Scientist: This binder covers a largely helical surface of a TerB family tellurite resistance protein from a Myxococcales bacterium.

The target reads: MQRDRLKASLKHLGINPDDYRVIKLLPLVYVAWADGKMEDVQAERIHALASRHFELSADGVHVLDGWLKQRPSKAYFKEGLHDLHLLSMAEDDMEVDFSELPQLLAYAEAIARTTASALDQPEAVDPSEREALEEIARELMIDSGESWAQLLEELGNDK

The starting design, an 81-residue minibinder, reads: SRRSRRWYFDYLARAFALMMEELRESGDYSEENYEERLRQFQRIADLILRRLPPEDREEMRRVIRSYEESAREIVEMLRER

Colleague: The binder's first two helices meet target Trp148 and nearby leucines, while its third lies along target Gln103 and Tyr107. All structures and outcomes here are computed predictions, untested by experiment.

Scientist: The first candidate is Arg14Asp + Glu59Arg. Binder Arg14 forms salt bridges with target Glu146 and Glu154, and binder Glu59 sits near target Asp97. Tighter or looser?

Colleague: Neither; predicted affinity is about the same, so the starting design remains our working design. Asp14 faces the like charge of target Glu146, while Arg59 finds no steady partner. Removing one repulsion may offset adding another.

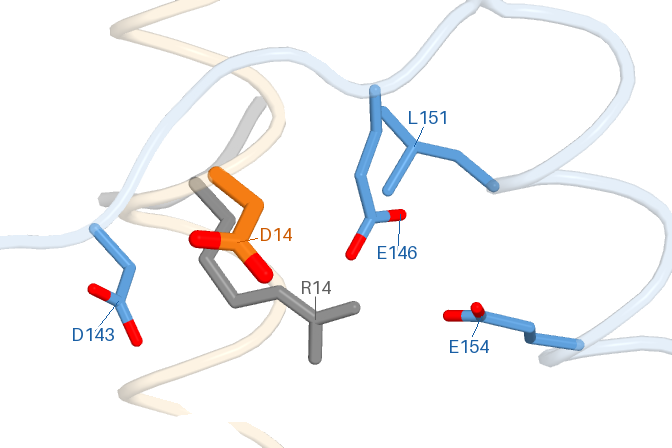
Arg14Asp near target Glu146 and Glu154, with the old side chain gray, the new one orange and target residues blue. Only one of the repeated predictions is pictured each time, with dashes for its possible hydrogen bonds; the discussion ignores those that don't recur across predictions.

Scientist: Ser70, in helix three, hydrogen-bonds to target Gln103 and Tyr107. Does Ser70Glu bind better or worse?

Colleague: Far worse, by prediction. No reliable bound arrangement emerges, so its contacts are unknown. A longer, charged side chain probably cannot fit where serine does.

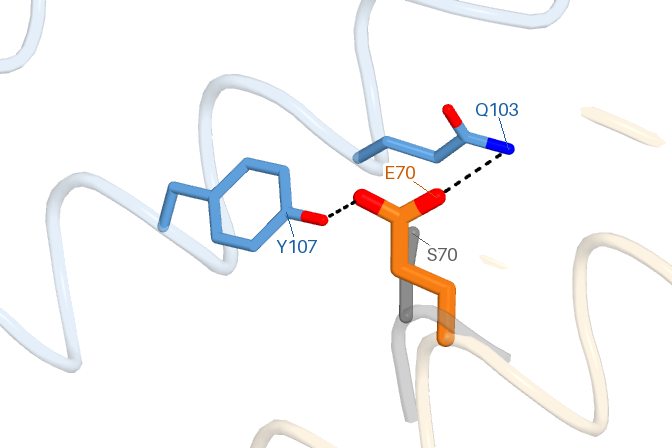
Ser70Glu with target Gln103 and Tyr107.

Scientist: Arg51 hydrogen-bonds to target Leu155's backbone, and Leu78 rests against target Ala110 and Arg113. How does Arg51Lys + Leu78Glu affect the bound state?

Colleague: Its computed stability hardly moves. Lys51 keeps that bond and adds one to target Asp158; Glu78 pairs with target Arg113 but leaves Ala110. Polar gains may balance lost packing.

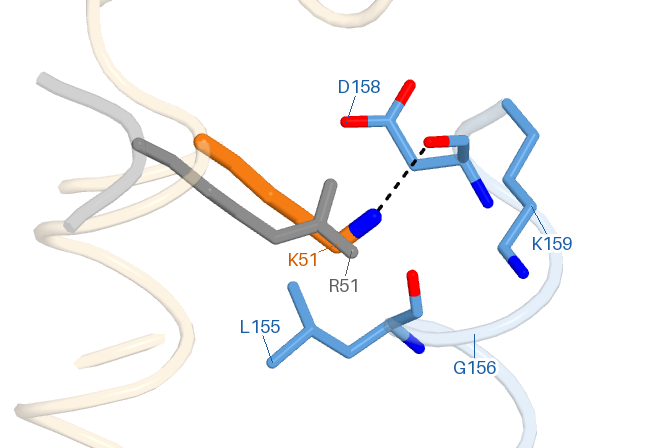
Arg51Lys with target Leu155 and Asp158.

Scientist: Ala13, in helix one, lies against target Pro102. Does Ala13Trp weaken or strengthen the grip?

Colleague: It weakens the predicted grip. Tryptophan still contacts only that proline, and binder Trp7 loses target Glu154. The bulky ring may nudge the helix out of place.

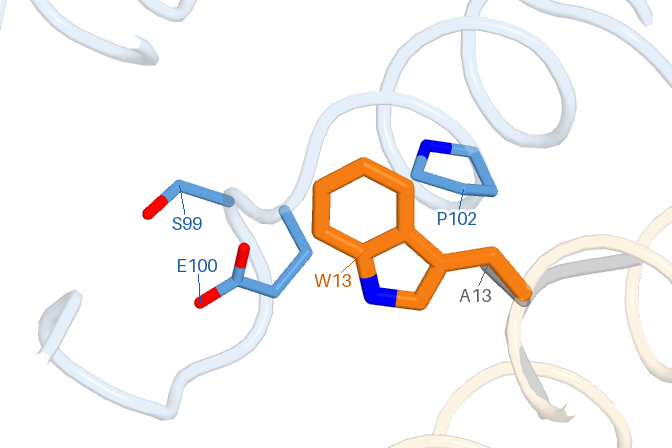
Ala13Trp beside target Ser99 and Pro102.

Scientist: Val63, in helix three, just grazes target Ser99. Does Val63Gln help or hurt?

Colleague: It helps predicted binding, and this becomes the working design. Gln63 only brushes target Ser99 and Gln103, so contacts explain little; an amide may suit those polar neighbours.

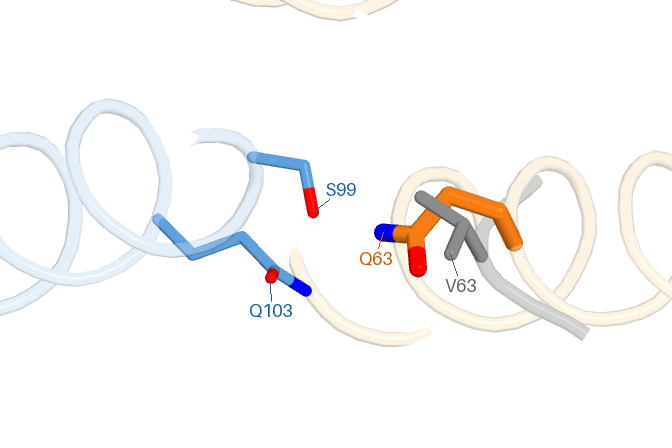
Val63Gln near target Ser99 and Gln103.

Scientist: Gln40, in helix two, leans on target Trp148. Is Gln40Lys tighter or looser?

Colleague: Neither; modelled affinity roughly matches the working design's. Lysine leans on the same ring, which presumably accepts either long side chain.

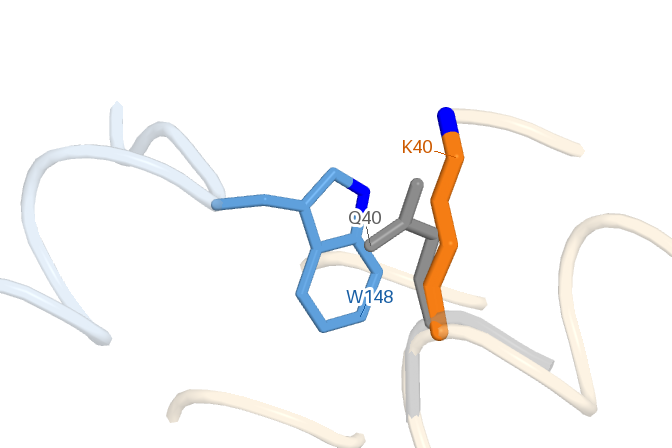
Gln40Lys beside target Trp148.

Scientist: Asp10 touches target Phe98, and Ile44 touches target Trp148 and Leu152. Would Asp10Lys + Ile44Val bind better or worse?

Colleague: Better, the predictions say, and both changes carry forward. Each keeps its partners, while binder Tyr8 gains target Leu155 and binder Tyr11 hydrogen-bonds to target Glu154. Lysine may suit the aromatic ring, or valine may let the helices settle; neither can take the credit alone.

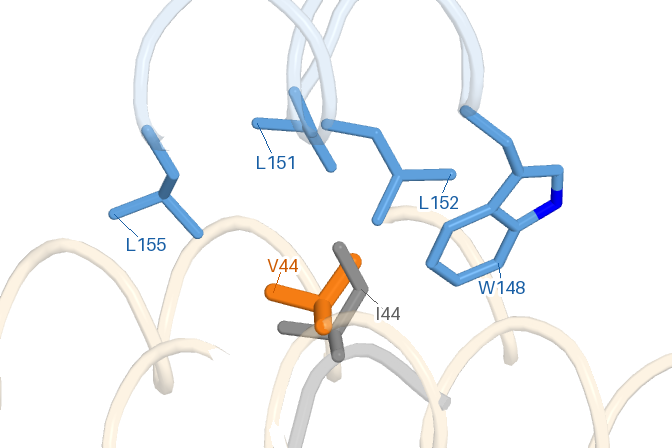
Ile44Val with target Trp148 and Leu152.

Scientist: Glu22 lies against target Trp148 and hydrogen-bonds to it. What does Glu22Ala do to the bound state?

Colleague: It is predicted to destabilise it. Alanine makes no lasting contact, and binder Met19 also loses that tryptophan. Glutamate probably helps hold the ring by accepting a bond from its NH.

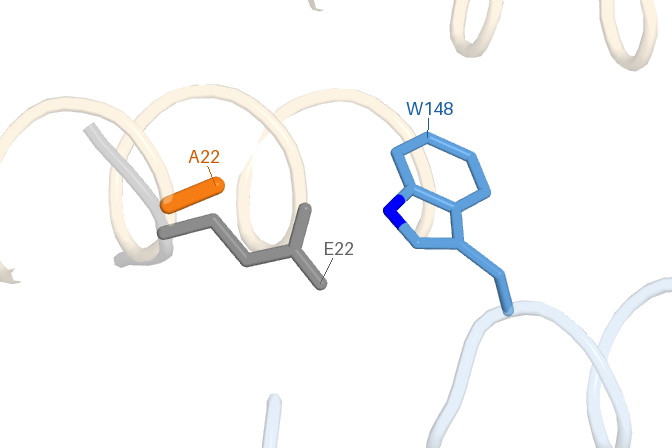
Glu22Ala beside target Trp148.

Scientist: Phe16 covers target Pro102, Gln103 and Ala106. Does Phe16Tyr weaken or strengthen the grip?

Colleague: The modelled grip is essentially unchanged. Tyrosine gives up target Ala106, and binder Ser70 loses its bond to target Tyr107, but the retained ring apparently suffices.

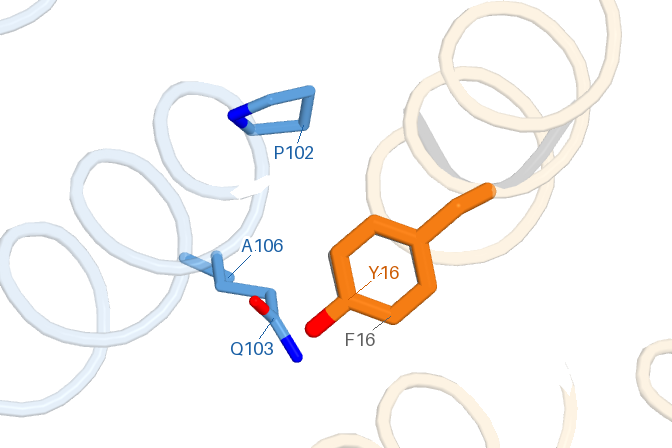
Phe16Tyr with target Pro102, Gln103 and Ala106.

Scientist: Leu47, in helix two, meets target Leu155. Does Leu47Phe help or hurt?

Colleague: Neither, as computed. Phenylalanine also reaches target Gly156, while binder Arg51 loses its bond to target Leu155's backbone, perhaps an even trade.

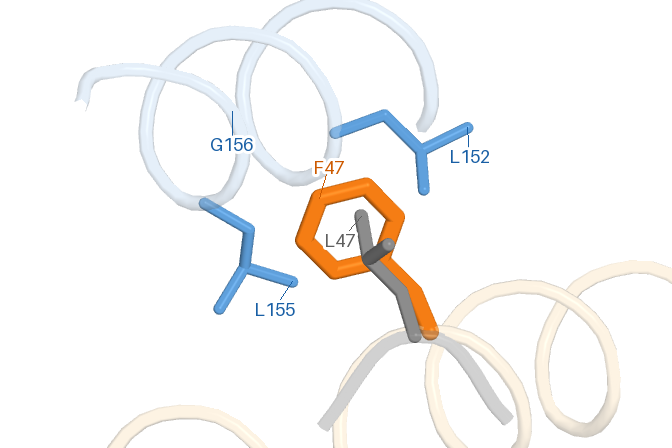
Leu47Phe with target Leu155 and Gly156.

Scientist: In the working design, Ala13 only skims target Pro102. Is Ala13Leu tighter or looser?

Colleague: Much looser, in prediction. Leucine presses on target Ser99 and Pro102, but binder Lys10 loses target Phe98 and binder Phe16 loses target Ala106. As with tryptophan, extra bulk seems to displace neighbours, although size alone doesn't explain why leucine fares so badly.

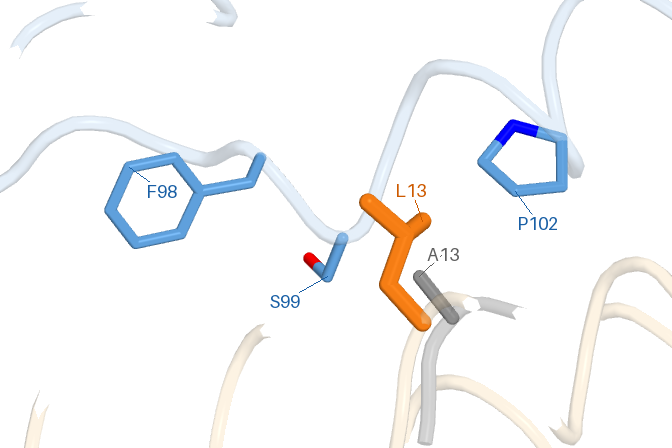
Ala13Leu with target Phe98, Ser99 and Pro102.

Scientist: Arg6 rests on target Phe98. Arg14 now touches target Asp143 and shares a backbone hydrogen bond with target Gly145. Does Arg6Ile + Arg14Asn bind better or worse?

Colleague: Predicted binding drops sharply. Ile6 has no stable partner, and Asn14 bonds to target Glu146 instead. Binder Phe9 also loses target Phe98, and binder Trp7 loses target Leu155, suggesting that this end of helix one loosens. Arg14 was replaced earlier without net harm, so Arg6 is a suspect, but neither change is isolated.

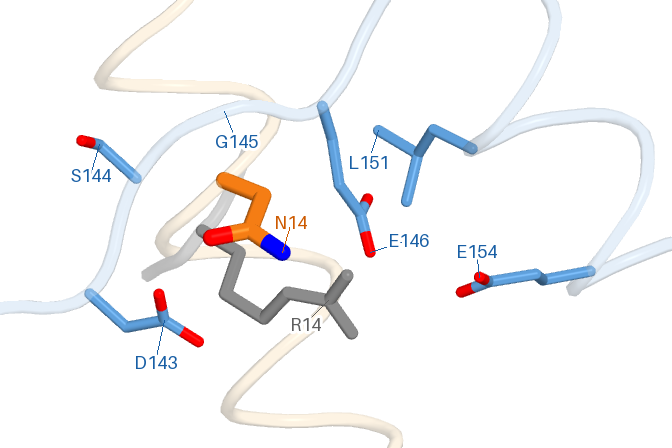
Arg14Asn near target Asp143, Gly145 and Glu146.

Scientist: Gln63 lightly touches target Ser99 and Gln103. How does Gln63Leu affect the bound state?

Colleague: The modelled complex is strongly destabilised. Leucine merely grazes target Ser99, and binder Ala17 and Glu21 lose target Ser144. With valine and leucine both trailing glutamine, polarity probably matters here, though the local contacts don't explain so large a drop.

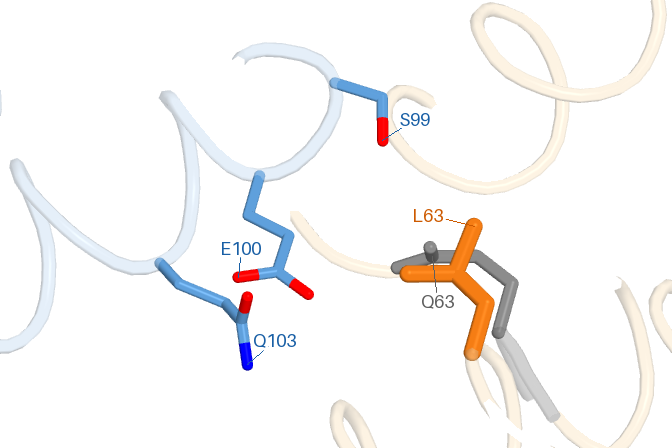
Gln63Leu near target Ser99 and Gln103.

Scientist: Arg24, in helix one, forms a salt bridge with target Glu109 and a backbone hydrogen bond to target Arg113. Does Arg24Phe weaken or strengthen the grip?

Colleague: It strengthens the predicted grip, giving a new working design. The ring lies across target Ala106, Glu109 and Arg113. Covering their nonpolar carbons, and removing a positive charge near that arginine, probably outweighs the lost salt bridge.

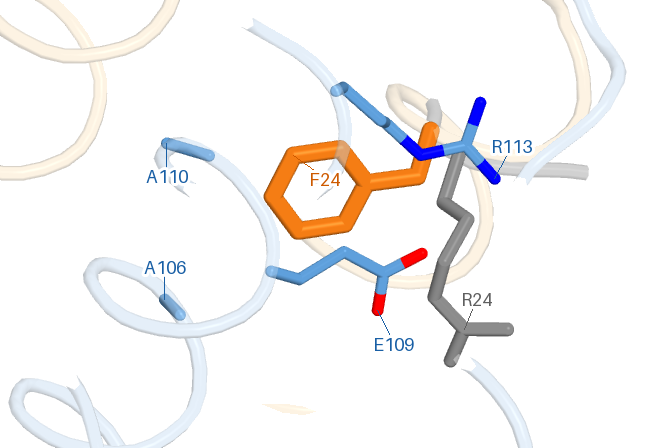
Arg24Phe with target Ala106, Glu109 and Arg113.

Scientist: Tyr11 hydrogen-bonds to target Leu151's backbone and Glu154, and touches Leu155. Binder Leu18 contacts target Ser144, Gly145, Ser147 and Trp148. Does Tyr11Val + Leu18Gln help or hurt?

Colleague: Neither, by prediction. Val11 barely reaches the target, and Gln18 keeps only target Trp148. Binder Arg3 and Trp7 pick up target Glu154, which may compensate, but the contacts don't fully explain the tolerance.

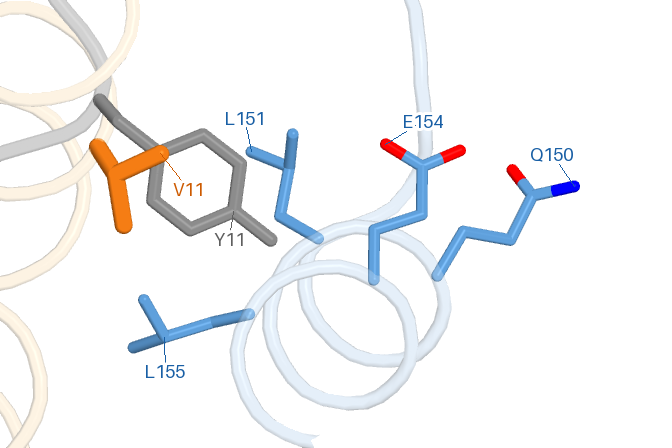
Tyr11Val with target Leu151, Glu154 and Leu155.

Scientist: Arg43, in helix two, sits against target Leu152. Is Arg43Val tighter or looser?

Colleague: Neither; expected affinity is about level. Valine makes no persistent contact, suggesting that arginine's contributes little.

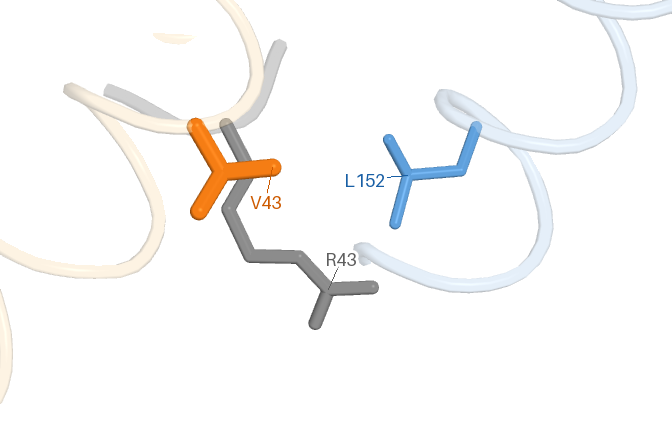
Arg43Val near target Leu152.

Scientist: And does Arg43Glu, from that same arginine against target Leu152, bind better or worse?

Colleague: About the same, as modelled. Glutamate keeps the leucine contact, so charge seems unimportant here.

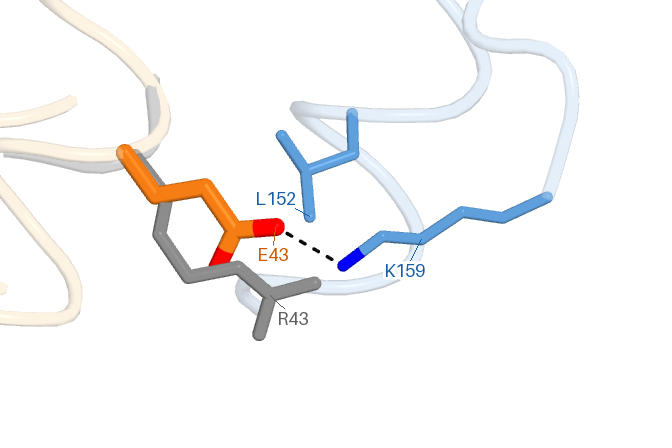
Arg43Glu near target Leu152 and Lys159.

Scientist: Which design comes out best overall?

Colleague: The one carrying Asp10Lys + Arg24Phe + Ile44Val + Val63Gln. It is predicted to bind far better than the start, with a confidently modelled interface.

Its sequence is: SRRSRRWYFKYLARAFALMMEELFESGDYSEENYEERLRQFQRVADLILRRLPPEDREEMRRQIRSYEESAREIVEMLRER

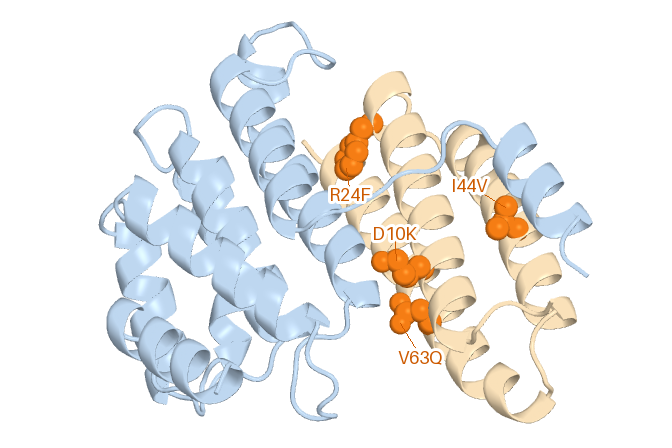
The final complex, with the target pale blue, the binder pale orange and side chains that differ from the start as orange spheres.

Scientist: So what does this target want from a binder?

Colleague: The predictions favor enclosing target Trp148 with binder Met19, Val44 and a hydrogen-bonding Glu22, and covering target Leu155 with hydrophobic side chains such as binder Trp7 and Leu47. They favor aromatic rings at binder position 16, over target Pro102, and position 24, over target Ala106, Glu109 and Arg113. Beside target Phe98, the best design has long, basic Arg6 and Lys10, though their individual worth is uncertain. Helix three does best with polar Gln63 near target Ser99 and small Ser70 bonding to target Gln103 and Tyr107.

Binder positions 40, 43 and 47 tolerate the replacements tried. The predictions argue against enlarging Ala13, putting glutamate at 70, trimming Glu22 to alanine, making position 63 hydrophobic, or combining Ile6 with Asn14.